# Varying a minibinder against an integron-associated protein

The target is an integron-associated effector binding protein domain-containing protein, and the sequence used here may represent just one domain.

Target sequence: MTDYPVVHELGRIDVVEREDASALSRDVPGDLVTVQAAWPAFEGEFDSLQGRAMMGLVYDGVYRLSSVRLDRDDDNPLDLDETVIPGGTYLRLRLRGTAPEIYGQIGPAFDELFAHADHDTSRPHIEHYRREGEVDCLVPVRHIVDAR

Starting binder sequence: SMERLKELVEEHKELLEELARASRRVGDHENPASAYRAAYSAHQLIEAGEEAIAKGEAPEKLISELEALAEIMKEAIEKLEAIAEEIESN

In silico complex, binder last:
Amino acid sequence: MTDYPVVHELGRIDVVEREDASALSRDVPGDLVTVQAAWPAFEGEFDSLQGRAMMGLVYDGVYRLSSVRLDRDDDNPLDLDETVIPGGTYLRLRLRGTAPEIYGQIGPAFDELFAHADHDTSRPHIEHYRREGEVDCLVPVRHIVDAR
Amino acid sequence: SMERLKELVEEHKELLEELARASRRVGDHENPASAYRAAYSAHQLIEAGEEAIAKGEAPEKLISELEALAEIMKEAIEKLEAIAEEIESN
Repeated sequence: MTDYPVVHELGRIDVVEREDASALSRDVPGDLVTVQAAWPAFEGEFDSLQGRAMMGLVYDGVYRLSSVRLDRDDDNPLDLDETVIPGGTYLRLRLRGTAPEIYGQIGPAFDELFAHADHDTSRPHIEHYRREGEVDCLVPVRHIVDAR
Repeated sequence: SMERLKELVEEHKELLEELARASRRVGDHENPASAYRAAYSAHQLIEAGEEAIAKGEAPEKLISELEALAEIMKEAIEKLEAIAEEIESN
């Protein structure tokens, strides 16, 4: 078992039910540099990022940059795709902490989530960047086994 | 080269701290997920770099990834600092 820097304030793994959400999105290949270069371009499509949910949906080989539609997007002439962020049952680990160290916990958080999850591979796992120092890590599941 | 890999790993540690400082100055005025995602990527590459250094390896792909990410992080820091200056001047 490799020790990662683990902040004991990571909180519990929660079982959450989510509704489908309409989103504006852009798909890119899932390699690290491509994903990183895509985020500023994606953000640049919006007049303001204030109040926007910003999510990375991780599919096999594809990364979907996503933001839940807001009422102000009704006049949206964007070059973004209209997609649905899949709902259903997820395991969630809500990270809260001090930057930059907290972002080093995202990998360990997903490792922990996958260790407890009967992963539903038909849906992506989700990185939800809520605000500075707060990230929700979500893994979709068919049902909870070994929640002992 | 090994020398280059070590330089890049150290540079990323420094850039992470700069990014965190700039991000705290902005606070909740914007949600620059690009910066938060870049910080996550930087942690991943630092870990990979330290592991490679420990093994005496300097993979060219990893060096290239570190070089590309460093430029992305520098741009993110500049953007955040400009936003923070605007906020602080009001």

The site spans two helical stretches of the target, around L32 to E43 and P100 to G107, along with nearby loops and strands bearing Y63, E127 and Y129. The 90-residue minibinder faced it mainly with helix 2, flanked by helices 1 and 3.

All structures and binding effects described here were predicted, not measured. Each trial changed the best design so far, called the baseline.

## Trial 1: Y40->T

Binder Y40, in helix 2, rested against target I106. With threonine there, the design was predicted to bind worse. T40 still reached I106, but binder R37 lost its hydrogen bond to target Y129, suggesting that the large ring helped organize its surroundings.

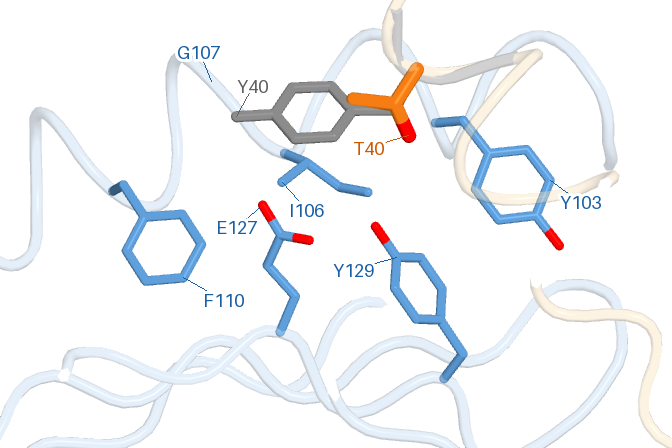
Y40->T near target Y103, I106 and Y129, with the old side chain gray, the new one orange and target residues blue. Throughout, dashed lines are the polar contacts of just the one model drawn; the text follows the consensus of the predictions, so the two can differ.

## Trial 2: S41->Y

S41, also in helix 2, touched target L32 and hydrogen-bonded to Q36. The tyrosine variant scored below the baseline. It touched both residues without making that bond, and binder R24 and N31 lost hydrogen bonds to the target backbone. The bulky ring may have nudged the binder out of position.

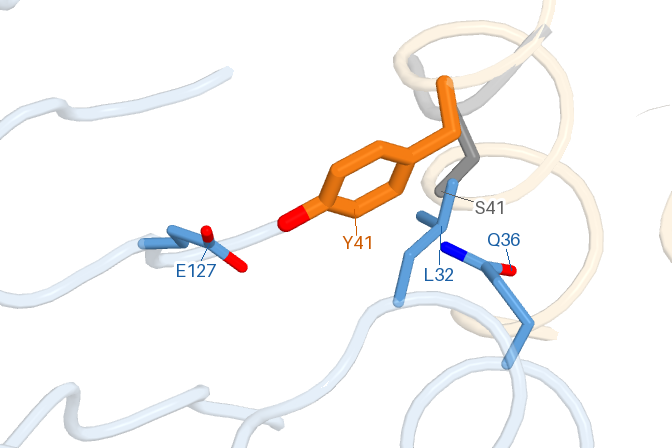
S41->Y beside target L32, Q36 and E127.

## Trial 3: R37->L

From helix 2, R37 lay against target W39, hydrogen-bonded to Y63 and Y129, and formed a salt bridge with E127. Leucine was predicted to destabilize the complex greatly. It touched target Q36, W39 and Y129 and bonded to Q36 through its backbone, but its nonpolar side chain could not replace arginine's polar interactions, probably the main cost.

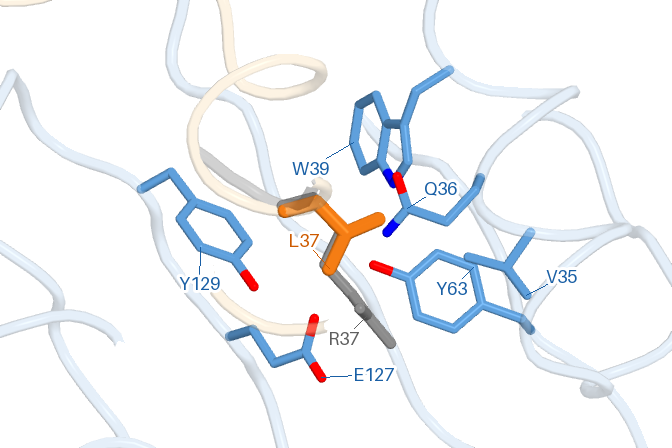
R37->L among target W39, Y63, E127 and Y129.

## Trial 4: L16->Y

L16, in helix 1, sat against target P100. Tyrosine made a poorer predicted binder. It hydrogen-bonded to the P100 backbone, while binder H43 lost its own bond there and its contact with target Y103. Binder R37 also lost its bond to target Y129. The larger residue apparently disrupted more than it added.

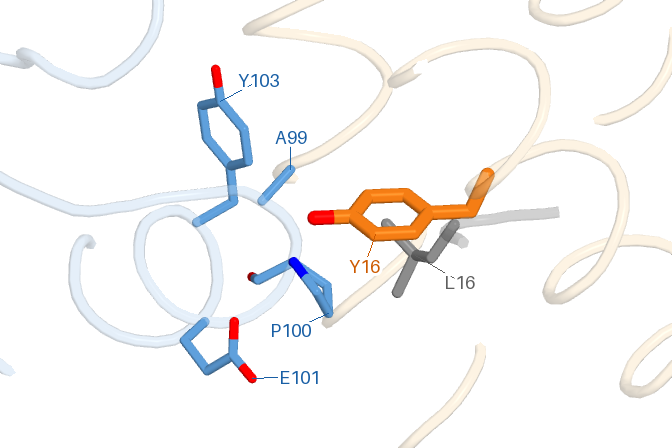
L16->Y near target P100 and Y103.

## Trial 5: E65->I

E65, in helix 3, contacted target V33. Isoleucine scored about level with the baseline, so the starting design remained in place. I65 touched the same valine, and making this contact more hydrophobic brought no evident benefit.

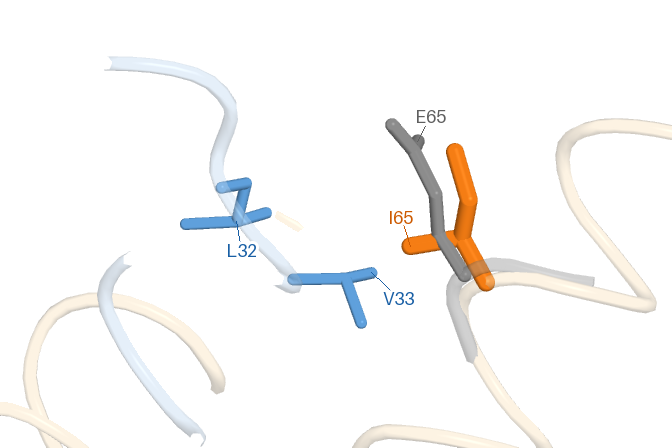
E65->I beside target L32 and V33.

## Trial 6: L69->I

One turn along helix 3, L69 leaned on target Q36. Isoleucine was predicted to stabilize the complex, and this design became the baseline. I69 reached target V33 as well as Q36. Its branching close to the backbone may fit this helix better, outweighing the hydrogen bonds that binder N31 lost to the backbone of target R52 and Y129.

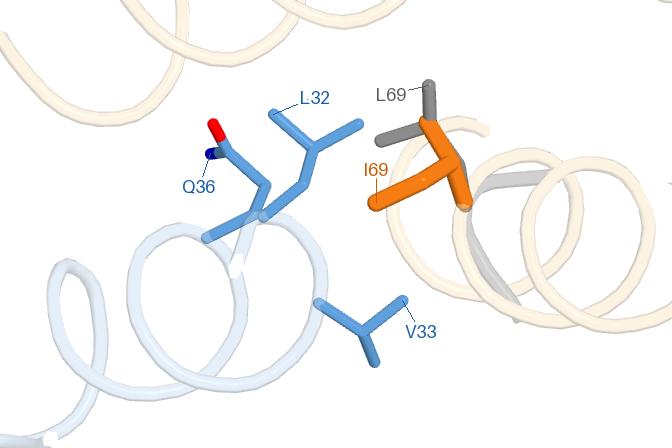
L69->I near target L32, V33 and Q36.

## Trial 7: I69->T

The new I69, spanning target V33 and Q36, was changed to threonine. Predicted binding was about the same, and isoleucine stayed. T69 lost V33, while other contacts shifted both ways: binder N31 regained its bond to target R52, and binder R37 lost its bond to target Y63. These shifts may have offset each other.

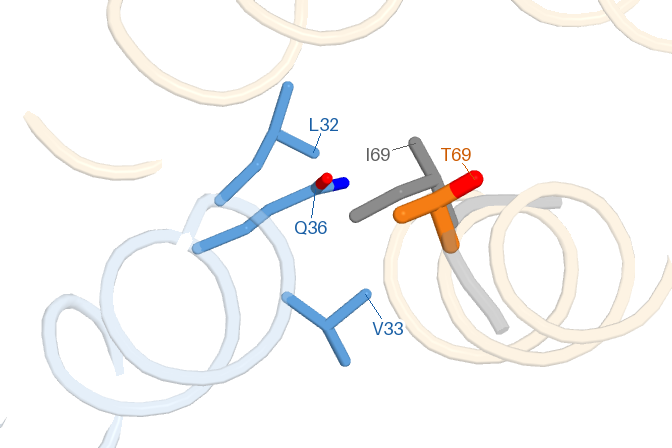
I69->T near target L32, V33 and Q36.

## Trial 8: R37->Q

In this baseline, binder R37 retained its polar network and also touched target Q36. Glutamine was predicted to bind worse. It preserved the packing and the hydrogen bond to target Y129, but lost the links to Y63 and E127. A shorter, neutral side chain seemingly did only part of arginine's job.

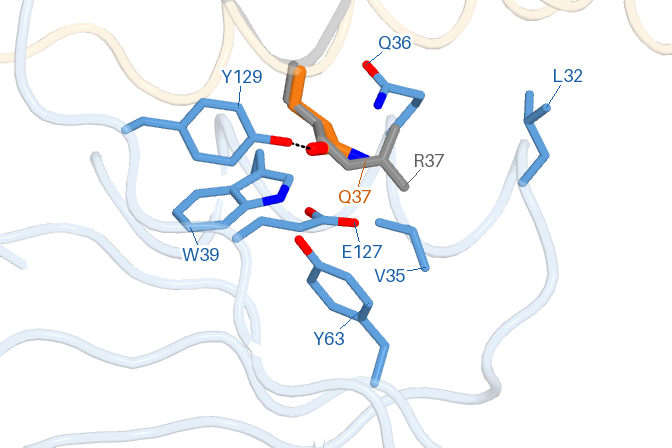
R37->Q among target Q36, Y63, E127 and Y129.

## Trial 9: S23->H and R37->D

S23, in helix 1, grazed target E132, while binder R37 paired with target E127. With histidine and aspartate in their places, the design scored below the baseline. H23 settled against E132, and D37 hydrogen-bonded to target Q36, W39 and Y129, but put negative charge near E127. Repulsion is a plausible cause, although neither change was tested alone.

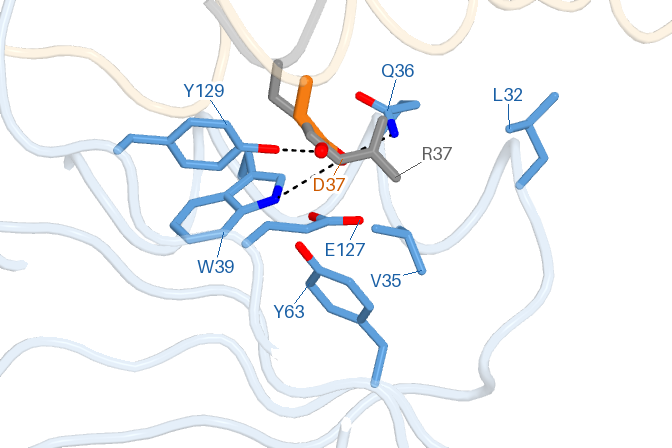
R37->D among target Q36, W39, E127 and Y129.

## Trial 10: N31->F and R37->P

N31, in the loop before helix 2, lightly brushed target E132, and binder R37 linked target Y63, E127 and Y129. Changing both gave a far poorer predicted binder. F31 met target R131 and E132, but P37 lacked arginine's side-chain bonds, and binder A33 lost touch with target W39 and Y129. Proline may also have distorted the helix, though the two changes' effects cannot be separated.

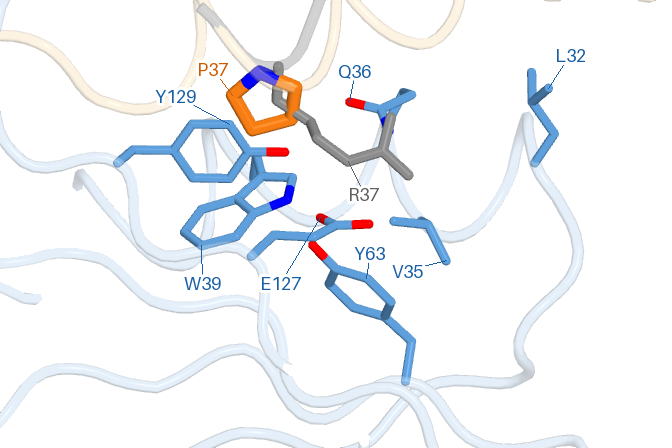
R37->P among target W39, Y63, E127 and Y129.

## Trial 11: R24->F

R24, in helix 1, donated a hydrogen bond to the backbone of target A99. Phenylalanine left predicted binding essentially unchanged and was not kept. The ring only skimmed target E132, so the lost bond probably contributed little.

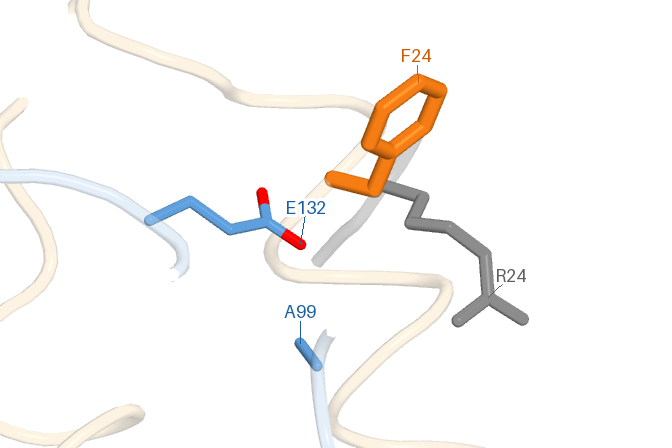
R24->F near target A99 and E132.

## Trial 12: P32->F and Y36->M

Binder loop residue P32 made only glancing contact with target E43 and L49. Y36, in helix 2, nestled among target Y103, Y129, R131 and E132, bonding to the E132 backbone. Together, the changes scored above the baseline, and both were carried forward.

F32 packed against target L49, while M36 kept the old contacts except those with E132. Binder E30 also reached L49, and binder N31 regained its bonds to target R52 and Y129. Better seating of the loop could explain the gain, but neither change can be credited alone.

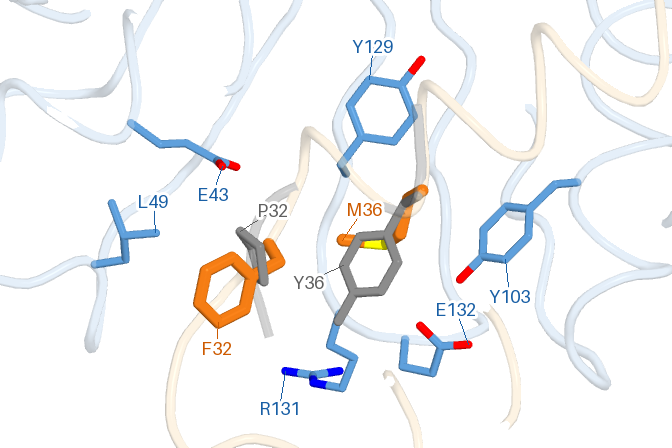
P32->F and Y36->M with target L49, Y103, Y129 and R131.

## Trial 13: D28->G

D28, in the same binder loop, was just within reach of target R131. Glycine was predicted neither to stabilize nor to destabilize the complex appreciably, so aspartate stayed. G28 had no lasting target contact, and binder N31 traded its bonds to target R52 and Y129 for one to E132. The loop may have comparably good arrangements.

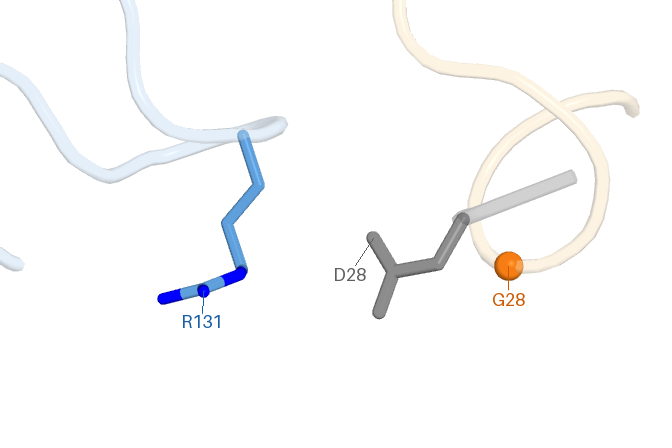
D28->G beside target R131.

## Trial 14: A39->M

A39, in helix 2, touched target Y103. Methionine made a better predicted binder and joined the baseline. Its longer side chain kept Y103 and extended to target A99 and P100, probably filling hydrophobic space that alanine left open. Binder N31 also gained hydrogen bonds to the backbone of target L49 and R130.

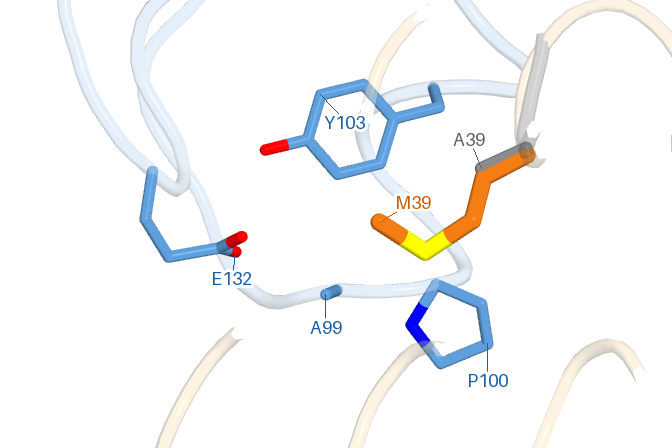
A39->M near target A99, P100 and Y103.

## Trial 15: E30->D and Q44->N

Binder loop residue E30 touched target L49 and bonded to its backbone, while Q44, in helix 2, scarcely reached target L32. With both shortened, the design scored on a par with the baseline, and neither change was kept. D30 still touched L49 but bonded to the target Q50 backbone instead, perhaps an even trade. N44 made no consistent contact.

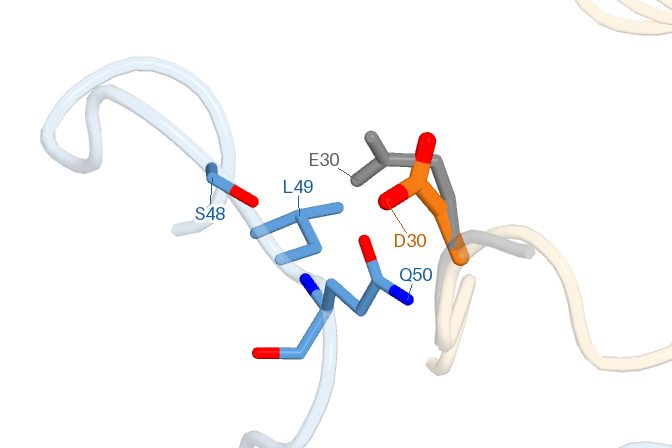
E30->D beside target S48, L49 and Q50.

## Trial 16: E65->H

Binder E65 still rested on target V33. Histidine was predicted to bind about equally well, leaving the baseline as it was. H65 kept that contact, as isoleucine had, which suggests that this position tolerates quite different chemistry.

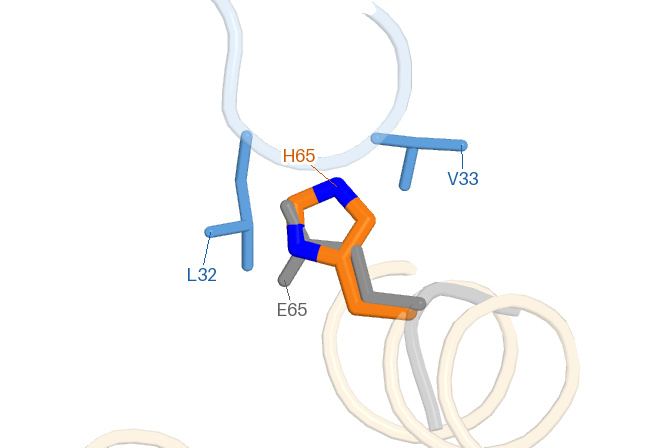
E65->H beside target L32 and V33.

## What this target wants from a binder

The best design came from trial 14 and carried P32->F, Y36->M, A39->M and L69->I. It was predicted to bind far better than the start, with a confidently modelled interface.

Final binder sequence: SMERLKELVEEHKELLEELARASRRVGDHENFASAMRAMYSAHQLIEAGEEAIAKGEAPEKLISELEAIAEIMKEAIEKLEAIAEEIESN

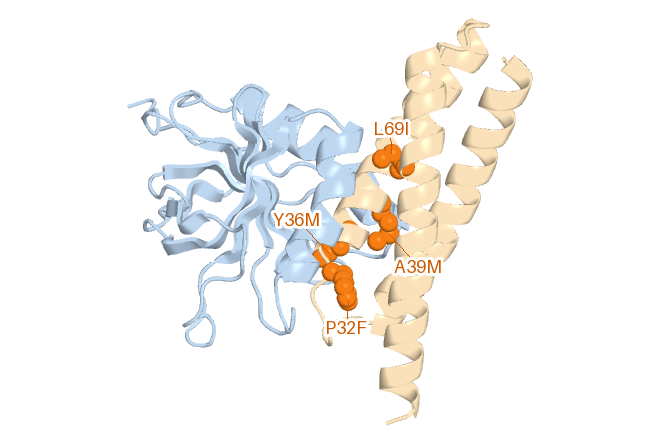
The final complex, with the target pale blue, the binder pale orange and side chains that differ from the start as orange spheres.

The predictions favor an interface centered on binder helix 2, with arginine at 37 to lie against target W39 and Y129 and pair with E127. Every design lacking it scored below its baseline, most severely when position 37 also lost the hydrogen bond to Y129. Nearby, binder S34 and H43 supplied further hydrogen bonds, though neither was varied.

Around that center, the predictions favor well-fitted hydrophobic side chains: methionine at 39 for target A99, P100 and Y103, and phenylalanine at 32 for target L49, in combination with methionine at 36. At 69, facing target V33 and Q36, isoleucine scored above leucine and threonine about matched it, so branching near the backbone may matter more than hydrophobicity.

Binder positions 24, 28, 30, 44 and 65 tolerated the changes tried. The predictions argue against replacing the binder's R37, shrinking Y40 to threonine, or putting tyrosine at 16 or 41, where extra bulk came with lost hydrogen bonds elsewhere.